# Fitting an antibody to a UrcA family protein

How does an antibody grip a surface where oily and charged side chains lie side by side? On this UrcA family protein from Burkholderiales, the site consists of helical stretches and loops that mix the two. A binder has to cover the nonpolar groups without depriving the polar ones of partners.

Target sequence: MKHFFLFCAGLVMTGTLLAPGAGHAQGMPGAGSYSLKTVEAIPIPRDEHLKLWREVALKQCTDARKRFNLAPDQCLQVIAAKADACSVKLAPETPEMVRTTAAAKDVGRKYLHCAVPYYFCKGVEVKSEVEVLAQCK

Starting antibody Fv: VH: EVQLQQSGAELVKPGASVKLSCTSSGFTYTSYVIQWVKQRPEEGLEWIGRIVSYNLEAKYDPKFQGKATITVDTSSNTAYLQLNSLTSEDTALYYCTRFPYFPSHGPEYWGQGTLVTVSA VL: DIQMTQSPASLSASVGETVTITCRASGNDSSVLSWFQQKQGKSPQLLVYSADELADGVPSRFSGSGSGTQYSLKINSLQPEDFGTYYCQHMSTQTSTFGGGTKLEIK

The predicted pose of the binder on its target:
């Protein structure tokens, strides 16, 4: 009836293999999870567009402990500081008026990669899953 | 929770003006678009116009040029629709809608509608 | 000047059937198109935005498609609660336009 027994030799206590925060230390949702087609009808100035991506970055702190291994207030401080720097860095590369979905997604991808950390281990930022496994022990 | 609360029903005489309000609460993002939509009894939806929060620029369907004026007070999160020189053709339910500039996922919200009745 | 032609104007269907509603724009100014459902005496509710993105809480039996000047809303396996009036809305740089509506009734 069930074809699921190809893995029956596995560990009986599979739950013990999952440490808190050992789940997906995932980066941001891609720019595709945000509808950006409004800019094609209603173009948006550079500064307003970057401000909206800053707000998106800060929104990631809703689940700060799972996402980043940070307390919520620490998450807001870290991301606000990164986002302010990223706004300055990306302004010259952002069109004065953002008119296309392609441009909006490109800016968004760059902004979120710049402003949103990967993860933290014992208060120290790590930038890959390899570093998580090495430093969060 | 996101809410759009519209002002109460209006009973007005032909030739008068009326100003409807639509107050937003519970929204996260600071750039947005407000639209006003007309629906006469037993008829379809008619776009009146929109206003963009970041520069307060309004745009209108040509049929409503001179008839409608859309404004927003960003400090109170309240949009207004003023209708001038009312006639029986202006008797309708008027909706405000708000959508964020982004992000995605179900962004457009509608008020409950304000009934305007123009009666001699 | 963008005009929206929505068809059919009315449609009778049985529970369990699949229906498709279409909207055609007279020009190709923008691809920002939404679909709404309105039940008698209620505010319209968003079903689909950006042509093919399903709004939160909308059942997966609804789907949108299209680009440029041609757009469709498909409703698979109709349920009793799906009957009502459907509208598309196209947004352009200067204006926005609703389709004329499609009244979906029980056969």
């Amino acid at each position: 009836m069930k074809h699921f027994f190809l893995f029956c030799a596995g560990l009986v206590m599979t739950g013990t293999l999952l440490a808190p925060g050992a789940g997906h230390a995932q980066g941001m949702p891609g720019a595709g999870s945000y509808s950006l087609k409004t800019v094609e009808a209603i173009p948006i100035p550079r500064d307003e567009h970057l401000k909206l991506w800053r707000e998106v970055a800060l929104k990631q702190c809703t689940d700060a402990r799972k996402r980043f291994n940070l307390a919520p207030d620490q998450c807001l401080q870290v991301i606000a500081a990164k986002a302010d720097a990223c706004s300055v860095k990306l302004a010259p590369e952002t069109p004065e008026m953002v008119r296309t979905t392609a441009a909006a997604k490109d800016v968004g991808r760059k902004y979120l990669h710049c402003a949103v950390p990967y993860y933290f281990c014992k208060g120290v930022e790590v930038k890959s899953e390899v570093e998580v496994l090495a430093q969060c022990k | 929770e996101v809410q759009l609360q519209q002002s109460g029903a209006e009973l007005v005489k032909p030739g008068a003006s009326v100003k409807l309000s639509c107050t937003s609460s519970g929204f996260t993002y600071t750039s947005y678009v407000i639209q006003w939509v007309k629906q006469r009894p037993e008829e379809g939806l008619e776009w009146i116009g929109r206003i963009v929060s970041y520069n307060l620029e309004a745009k209108y369907d040509p049929k409503f040029q001179g008839k409608a004026t859309i404004t927003v007070d960003t400090s109170s999160n309240t949009a207004y629709l003023q209708l001038n020189s009312l006639t029986s053709e202006d008797t309708a339910l008027y909706y405000c809608t708000r959508f964020p500039y982004f992000p995605s996922h179900g962004p457009e919200y509608w008020g409950q509608g304000t009934l305007v009745t123009v009666s001699a | 000047d963008i005009q929206m032609t929505q068809s059919p104007a009315s449609l009778s269907a049985s529970v369990g059937e699949t229906v498709t509603i279409t909207c055609r724009a007279s020009g190709n100014d923008s691809s920002v198109l939404s679909w709404f459902q309105q039940k008698q005496g209620k505010s319209p509710q968003l079903l689909v935005y950006s042509a093919d993105e399903l709004a939160d809480g909308v059942p997966s039996r609804f789907s949108g498609s299209g680009s440029g000047t041609q757009y469709s809303l498909k409703i698979n396996s109709l349920q009793p609660e799906d009957f009502g009036t459907y509208y598309c809305q196209h947004m352009s740089t200067q204006t926005s336009t609703f389709g004329g509506g499609t009244k979906l009734e029980i056969k």

All structures here are computed, and each change in binding reflects a model's assessment of the interface, not a measurement. The prefixes H: and L: mark the antibody's heavy and light chains, each numbered sequentially, and unprefixed residues belong to the target. Each step mutates the template, the best design so far.

## Step 1: H:Pro103Ala and H:Ser104Leu

In CDR-H3, H:Pro103 and H:Ser104 both rest against Tyr34. Is the variant with H:Pro103Ala and H:Ser104Leu predicted to bind more tightly or more loosely?

More tightly, and it becomes the template. H:Ala103 forms a backbone-to-backbone hydrogen bond with Ser35, H:Leu104 packs against Pro29, Ser33 and Tyr34, and H:Phe99 now meets Thr38. Replacing proline frees a backbone NH, while leucine offers more nonpolar surface. Either could help, but their contributions cannot be separated.

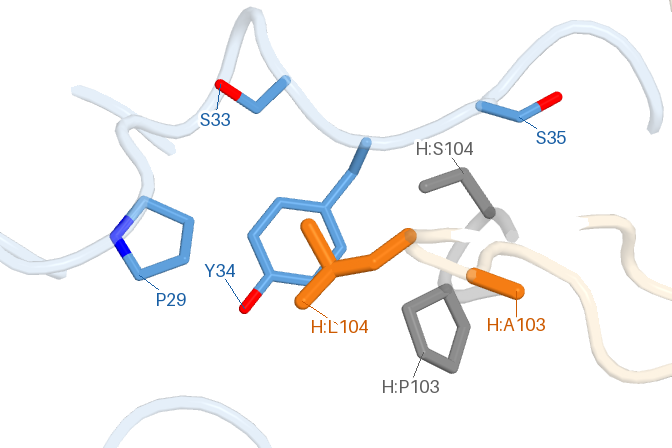
H:Pro103Ala and H:Ser104Leu near Pro29, Ser33, Tyr34 and Ser35, with old side chains gray, new ones orange and target residues blue. Each close-up shows one of several predicted models, with close polar atoms joined by dashes; the text counts only contacts that most of the models share.

## Step 2: H:Tyr29Trp and H:Tyr101Glu

H:Tyr29 in CDR-H1 lies against Glu55 and Val56, while H:Tyr101 in CDR-H3 touches Thr38, Ile42, Ile44 and Leu52. What do H:Tyr29Trp and H:Tyr101Glu together do to predicted binding?

They impair it severely, and the model finds no reliable pose. A carboxylate among largely nonpolar neighbors is a plausible cause, though the bulkier tryptophan may also contribute.

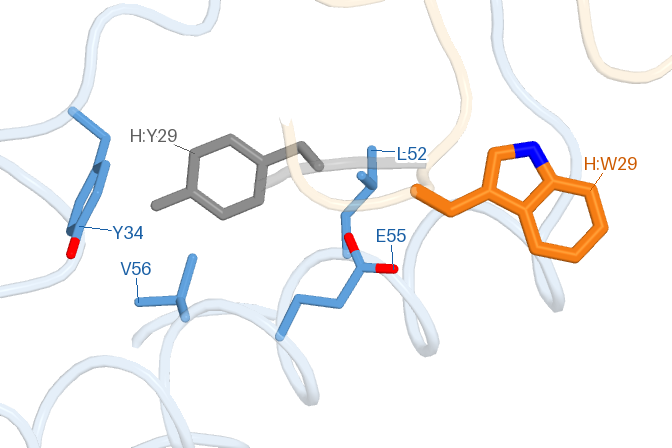
H:Tyr29Trp overlaid on the template's pose, near Tyr34, Leu52, Glu55 and Val56.

## Step 3: L:Met91Pro

L:Met91 in CDR-L3 contacts Ala41 and Ile42. Would L:Met91Pro tighten or loosen the modelled grip?

Loosen it greatly, leaving the placement of the antibody uncertain. Proline lacks methionine's reach and constrains the backbone, so it may both remove packing and distort the loop.

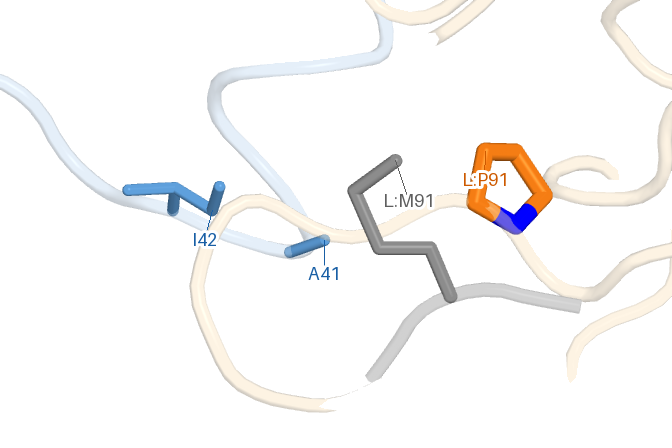
L:Met91Pro overlaid on the template's pose, beside Ala41 and Ile42.

## Step 4: H:Tyr54Met

H:Tyr54 in CDR-H2 hydrogen-bonds to the backbone of Pro43 and packs against Ile44, Pro45 and Glu48. Does predicted binding survive H:Tyr54Met intact?

No, it weakens sharply, and no dependable complex emerges. Methionine is nonpolar too, but it probably cannot replace the broad, rigid face of an aromatic ring.

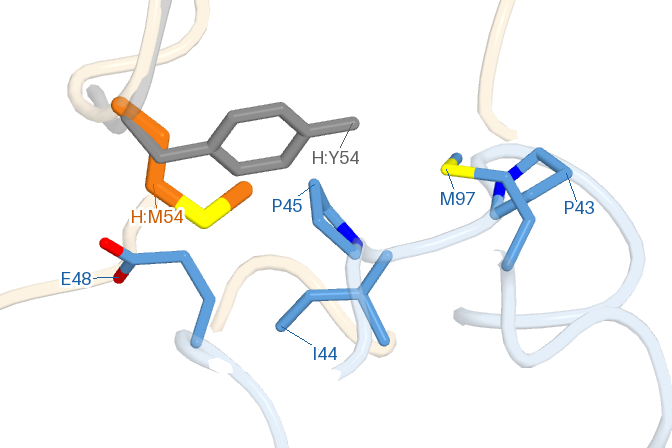
H:Tyr54Met overlaid on the template's pose, with Pro43, Ile44, Pro45, Glu48 and Met97.

## Step 5: L:Ser92Lys

L:Ser92 in CDR-L3 only grazes Ala41. Could L:Ser92Lys weaken the interaction?

Yes, the prediction is far weaker, with no trustworthy pose. The faint original contact does not explain this. A long, charged side chain may simply be hard to accommodate here.

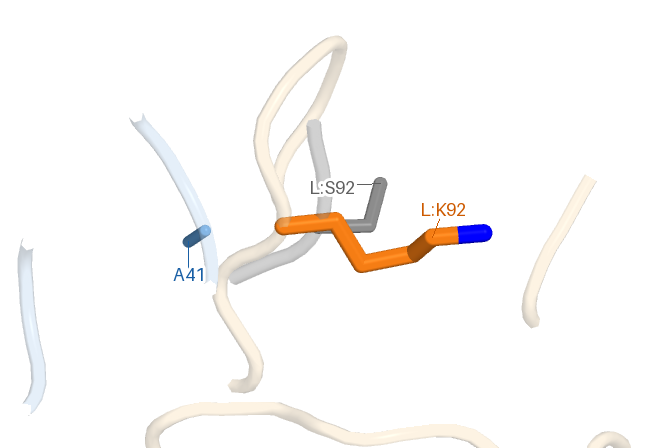
L:Ser92Lys overlaid on the template's pose, beside Ala41.

## Step 6: H:Tyr101Ile

H:Tyr101 spans Thr38, Ile42, Ile44 and Leu52. Relative to the template, is H:Tyr101Ile expected to give a tighter or a looser binder?

A looser one. H:Ile101 packs only against Ile44, and H:Leu104 loses touch with Ser33. Nonpolar character alone seems insufficient, since the shorter, branched side chain cannot bridge the patch as the ring does.

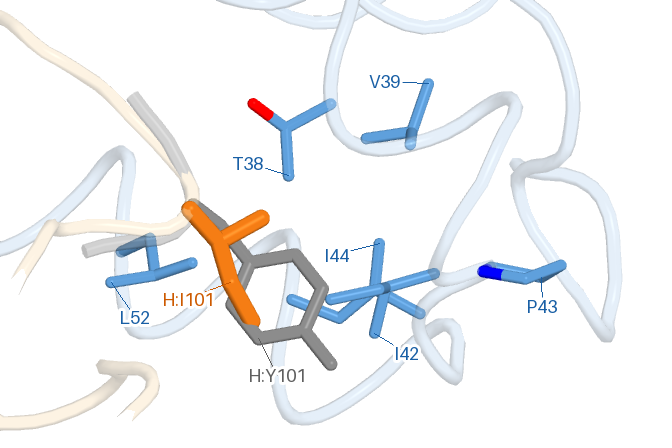
H:Tyr101Ile among Thr38, Val39, Ile42, Pro43, Ile44 and Leu52.

## Step 7: L:Tyr49Gln

The framework residue L:Tyr49 leans on Ser35. How does L:Tyr49Gln affect computed binding?

It impairs it heavily, and the model cannot settle on a pose. Flexible, polar glutamine may lose a supporting surface that the ring gives to the target or the neighboring antibody loops.

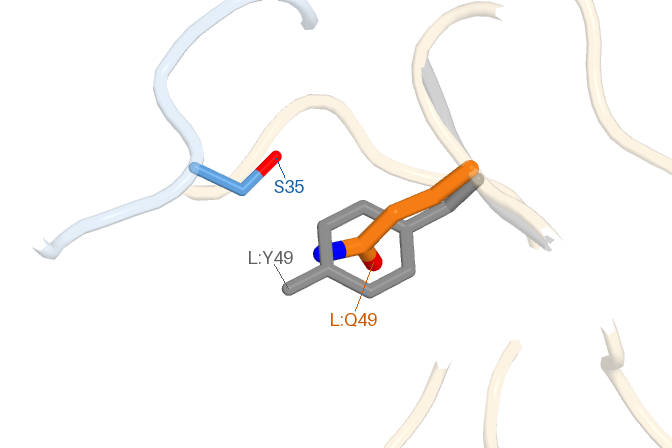
L:Tyr49Gln overlaid on the template's pose, beside Ser35.

## Step 8: H:Tyr29Arg and H:Val33Thr

In CDR-H1, H:Tyr29 contacts Glu55 and Val56, and H:Val33 contacts Ile42. Would H:Tyr29Arg with H:Val33Thr tighten or loosen the predicted hold?

Loosen it drastically, with no credible arrangement of the complex. Arginine could in principle pair with Glu55, but both mutations bring polar groups to nonpolar contacts. Neither can be singled out as the cause.

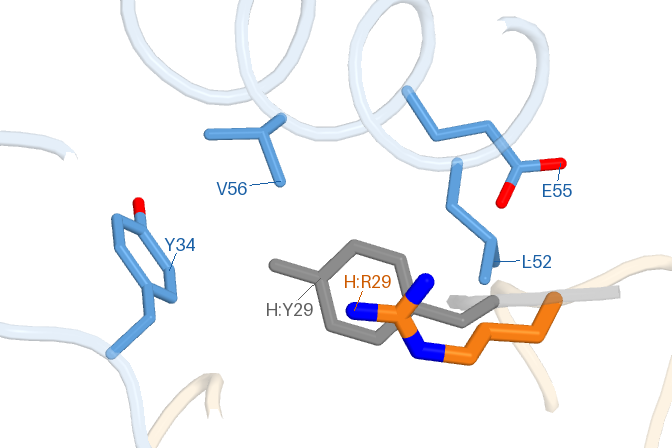
H:Tyr29Arg overlaid on the template's pose, near Tyr34, Leu52, Glu55 and Val56.

## Step 9: H:Tyr54Trp

H:Tyr54 bonds to the Pro43 backbone and covers Ile44, Pro45 and Glu48. Does modelled binding come through H:Tyr54Trp intact?

Yes, it stays about the same, so the template is unchanged. H:Trp54 loses the hydrogen bond but keeps the packing and adds Ile42. Elsewhere, H:Ser31 packs against Glu48 and H:Tyr101 reaches Val39. Taken with the methionine result, this suggests that an aromatic face matters more than the hydroxyl.

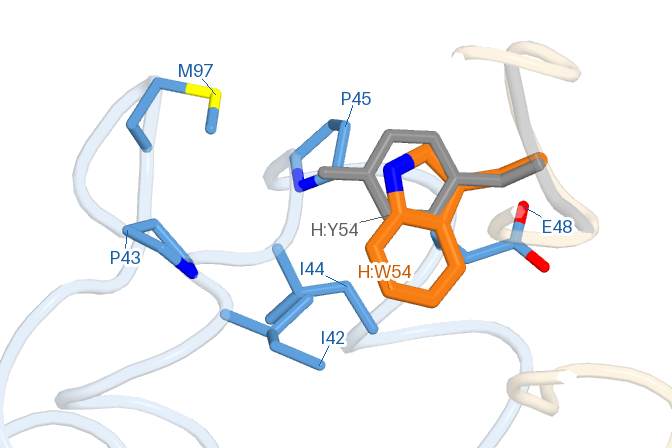
H:Tyr54Trp with Ile42, Pro43, Ile44, Pro45, Glu48 and Met97.

## Step 10: H:Phe99His

H:Phe99 in CDR-H3 sits against Thr38. Could H:Phe99His weaken the interaction?

Yes, a large loss is predicted, and the pose becomes unreliable. Histidine keeps a ring, but a smaller and more polar one, which may pack poorly against Thr38 or within the antibody.

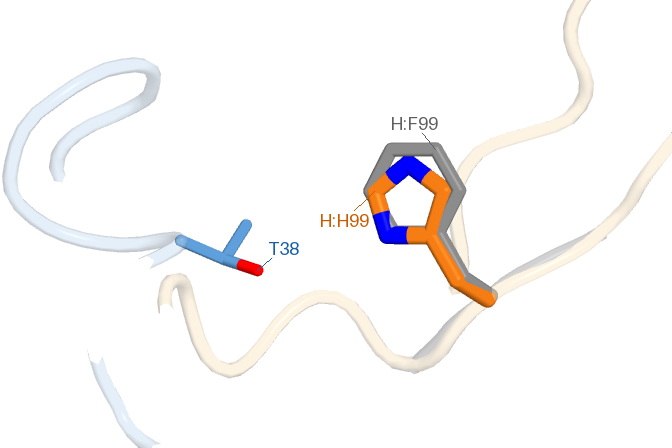
H:Phe99His overlaid on the template's pose, beside Thr38.

## Step 11: H:Val52Ile

H:Val52 in CDR-H2 just brushes Ile42. Is the H:Val52Ile variant predicted to be tighter or looser than the template?

Much looser, with no well-defined pose. The contacts offer little explanation for such a response to a single extra carbon, although crowding within the loop is possible.

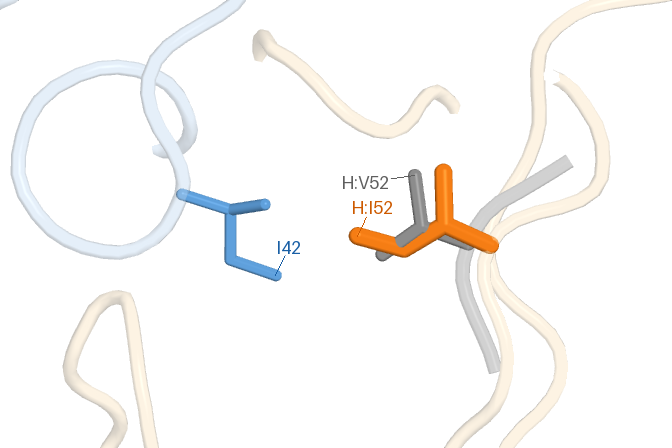
H:Val52Ile overlaid on the template's pose, beside Ile42.

## Step 12: H:Arg50Phe

H:Arg50 in CDR-H2 packs against Ile42. What is H:Arg50Phe expected to do to binding?

It impairs it greatly. H:Phe50 still touches Ile42, so the contacts do not account for the loss. Arginine's charge or flexibility may help organize the surrounding antibody surface.

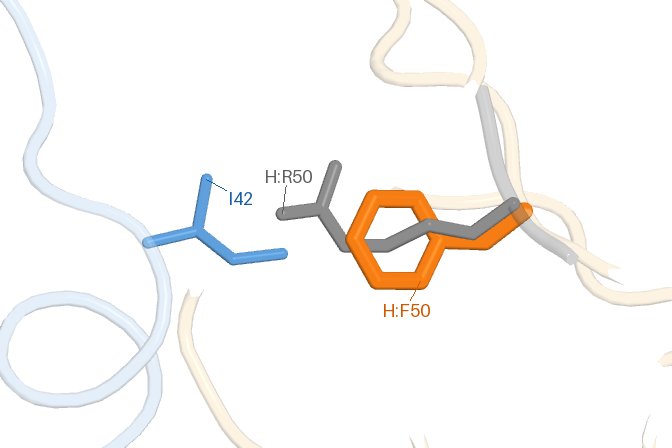
H:Arg50Phe beside Ile42.

## Step 13: H:Phe102Met

H:Phe102 in CDR-H3 nestles among Tyr34, Leu36, Leu52, Trp53 and Val56. Would H:Phe102Met tighten or loosen the computed grip?

Tighten it, and this variant becomes the template. H:Met102 keeps the same partners, while the H:Pro100 backbone gains a hydrogen bond to Thr38 and H:Tyr101 gains Val39. A flexible nonpolar chain may fit this hollow in a way that lets the loop settle closer.

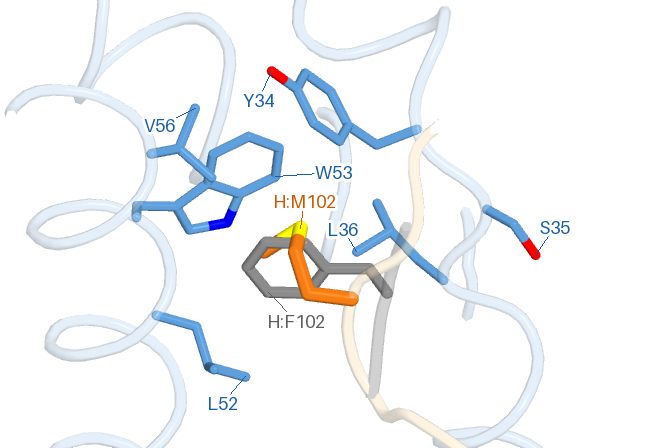
H:Phe102Met among Tyr34, Ser35, Leu36, Leu52, Trp53 and Val56.

## Step 14: H:Pro100Glu

H:Pro100 in CDR-H3 hydrogen-bonds to Thr38 through its backbone. Does predicted binding survive H:Pro100Glu intact?

Yes, and it improves, so the mutation is kept. H:Glu100 preserves the backbone bond, H:Tyr29 gains Leu52, and H:Met102 loses Tyr34. No salt bridge to the target appears, so any benefit may come from relaxing proline's constraint on the loop.

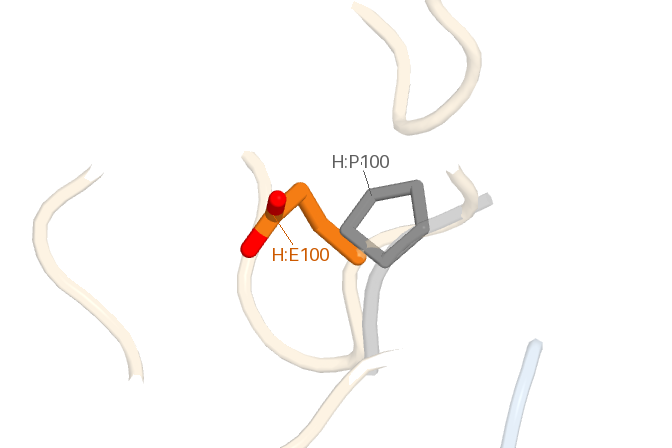
H:Pro100Glu, with no target residue close enough to be drawn.

## The resulting design

The best design overall carries H:Pro100Glu, H:Phe102Met, H:Pro103Ala and H:Ser104Leu, all in CDR-H3. It is predicted to bind far better than the starting antibody, with a confidently modelled interface.

Final sequence: VH: EVQLQQSGAELVKPGASVKLSCTSSGFTYTSYVIQWVKQRPEEGLEWIGRIVSYNLEAKYDPKFQGKATITVDTSSNTAYLQLNSLTSEDTALYYCTRFEYMALHGPEYWGQGTLVTVSA VL: DIQMTQSPASLSASVGETVTITCRASGNDSSVLSWFQQKQGKSPQLLVYSADELADGVPSRFSGSGSGTQYSLKINSLQPEDFGTYYCQHMSTQTSTFGGGTKLEIK

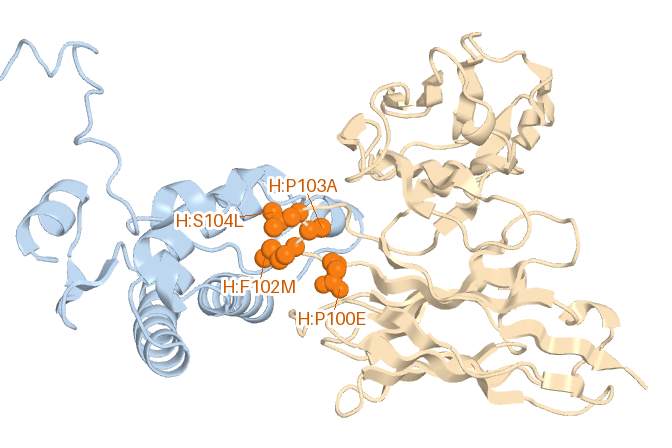
The whole final complex, with the target pale blue, the binder pale orange and side chains that differ from the start as orange spheres.

## What this target wants

The predictions favor a CDR-H3 that combines nonpolar packing with backbone hydrogen bonds to Ser35 and Thr38. They favor phenylalanine at H:99, tyrosine at H:101 to span Thr38, Val39, Ile44 and Leu52, and flexible methionine at H:102 against Leu36, Leu52, Trp53 and Val56. Glutamate is preferred over proline at H:100, and H:Ala103 with H:Leu104 is favored as a pair.

Around that loop, the predictions favor tyrosine or tryptophan at H:54 against Ile44 and Pro45, the ring of L:Tyr49 near Lys37 and Thr38, and both L:Met91 and H:Arg50 against Ile42. H:Tyr29 and H:Val33 also supply packing, though neither is tested alone.

They disfavor giving up the rings at H:54, H:101 and L:49, or placing histidine at H:99, proline at L:91 or phenylalanine at H:50. They also caution against enlarging H:Val52 or L:Ser92, since a faint contact need not mean there is room to spare.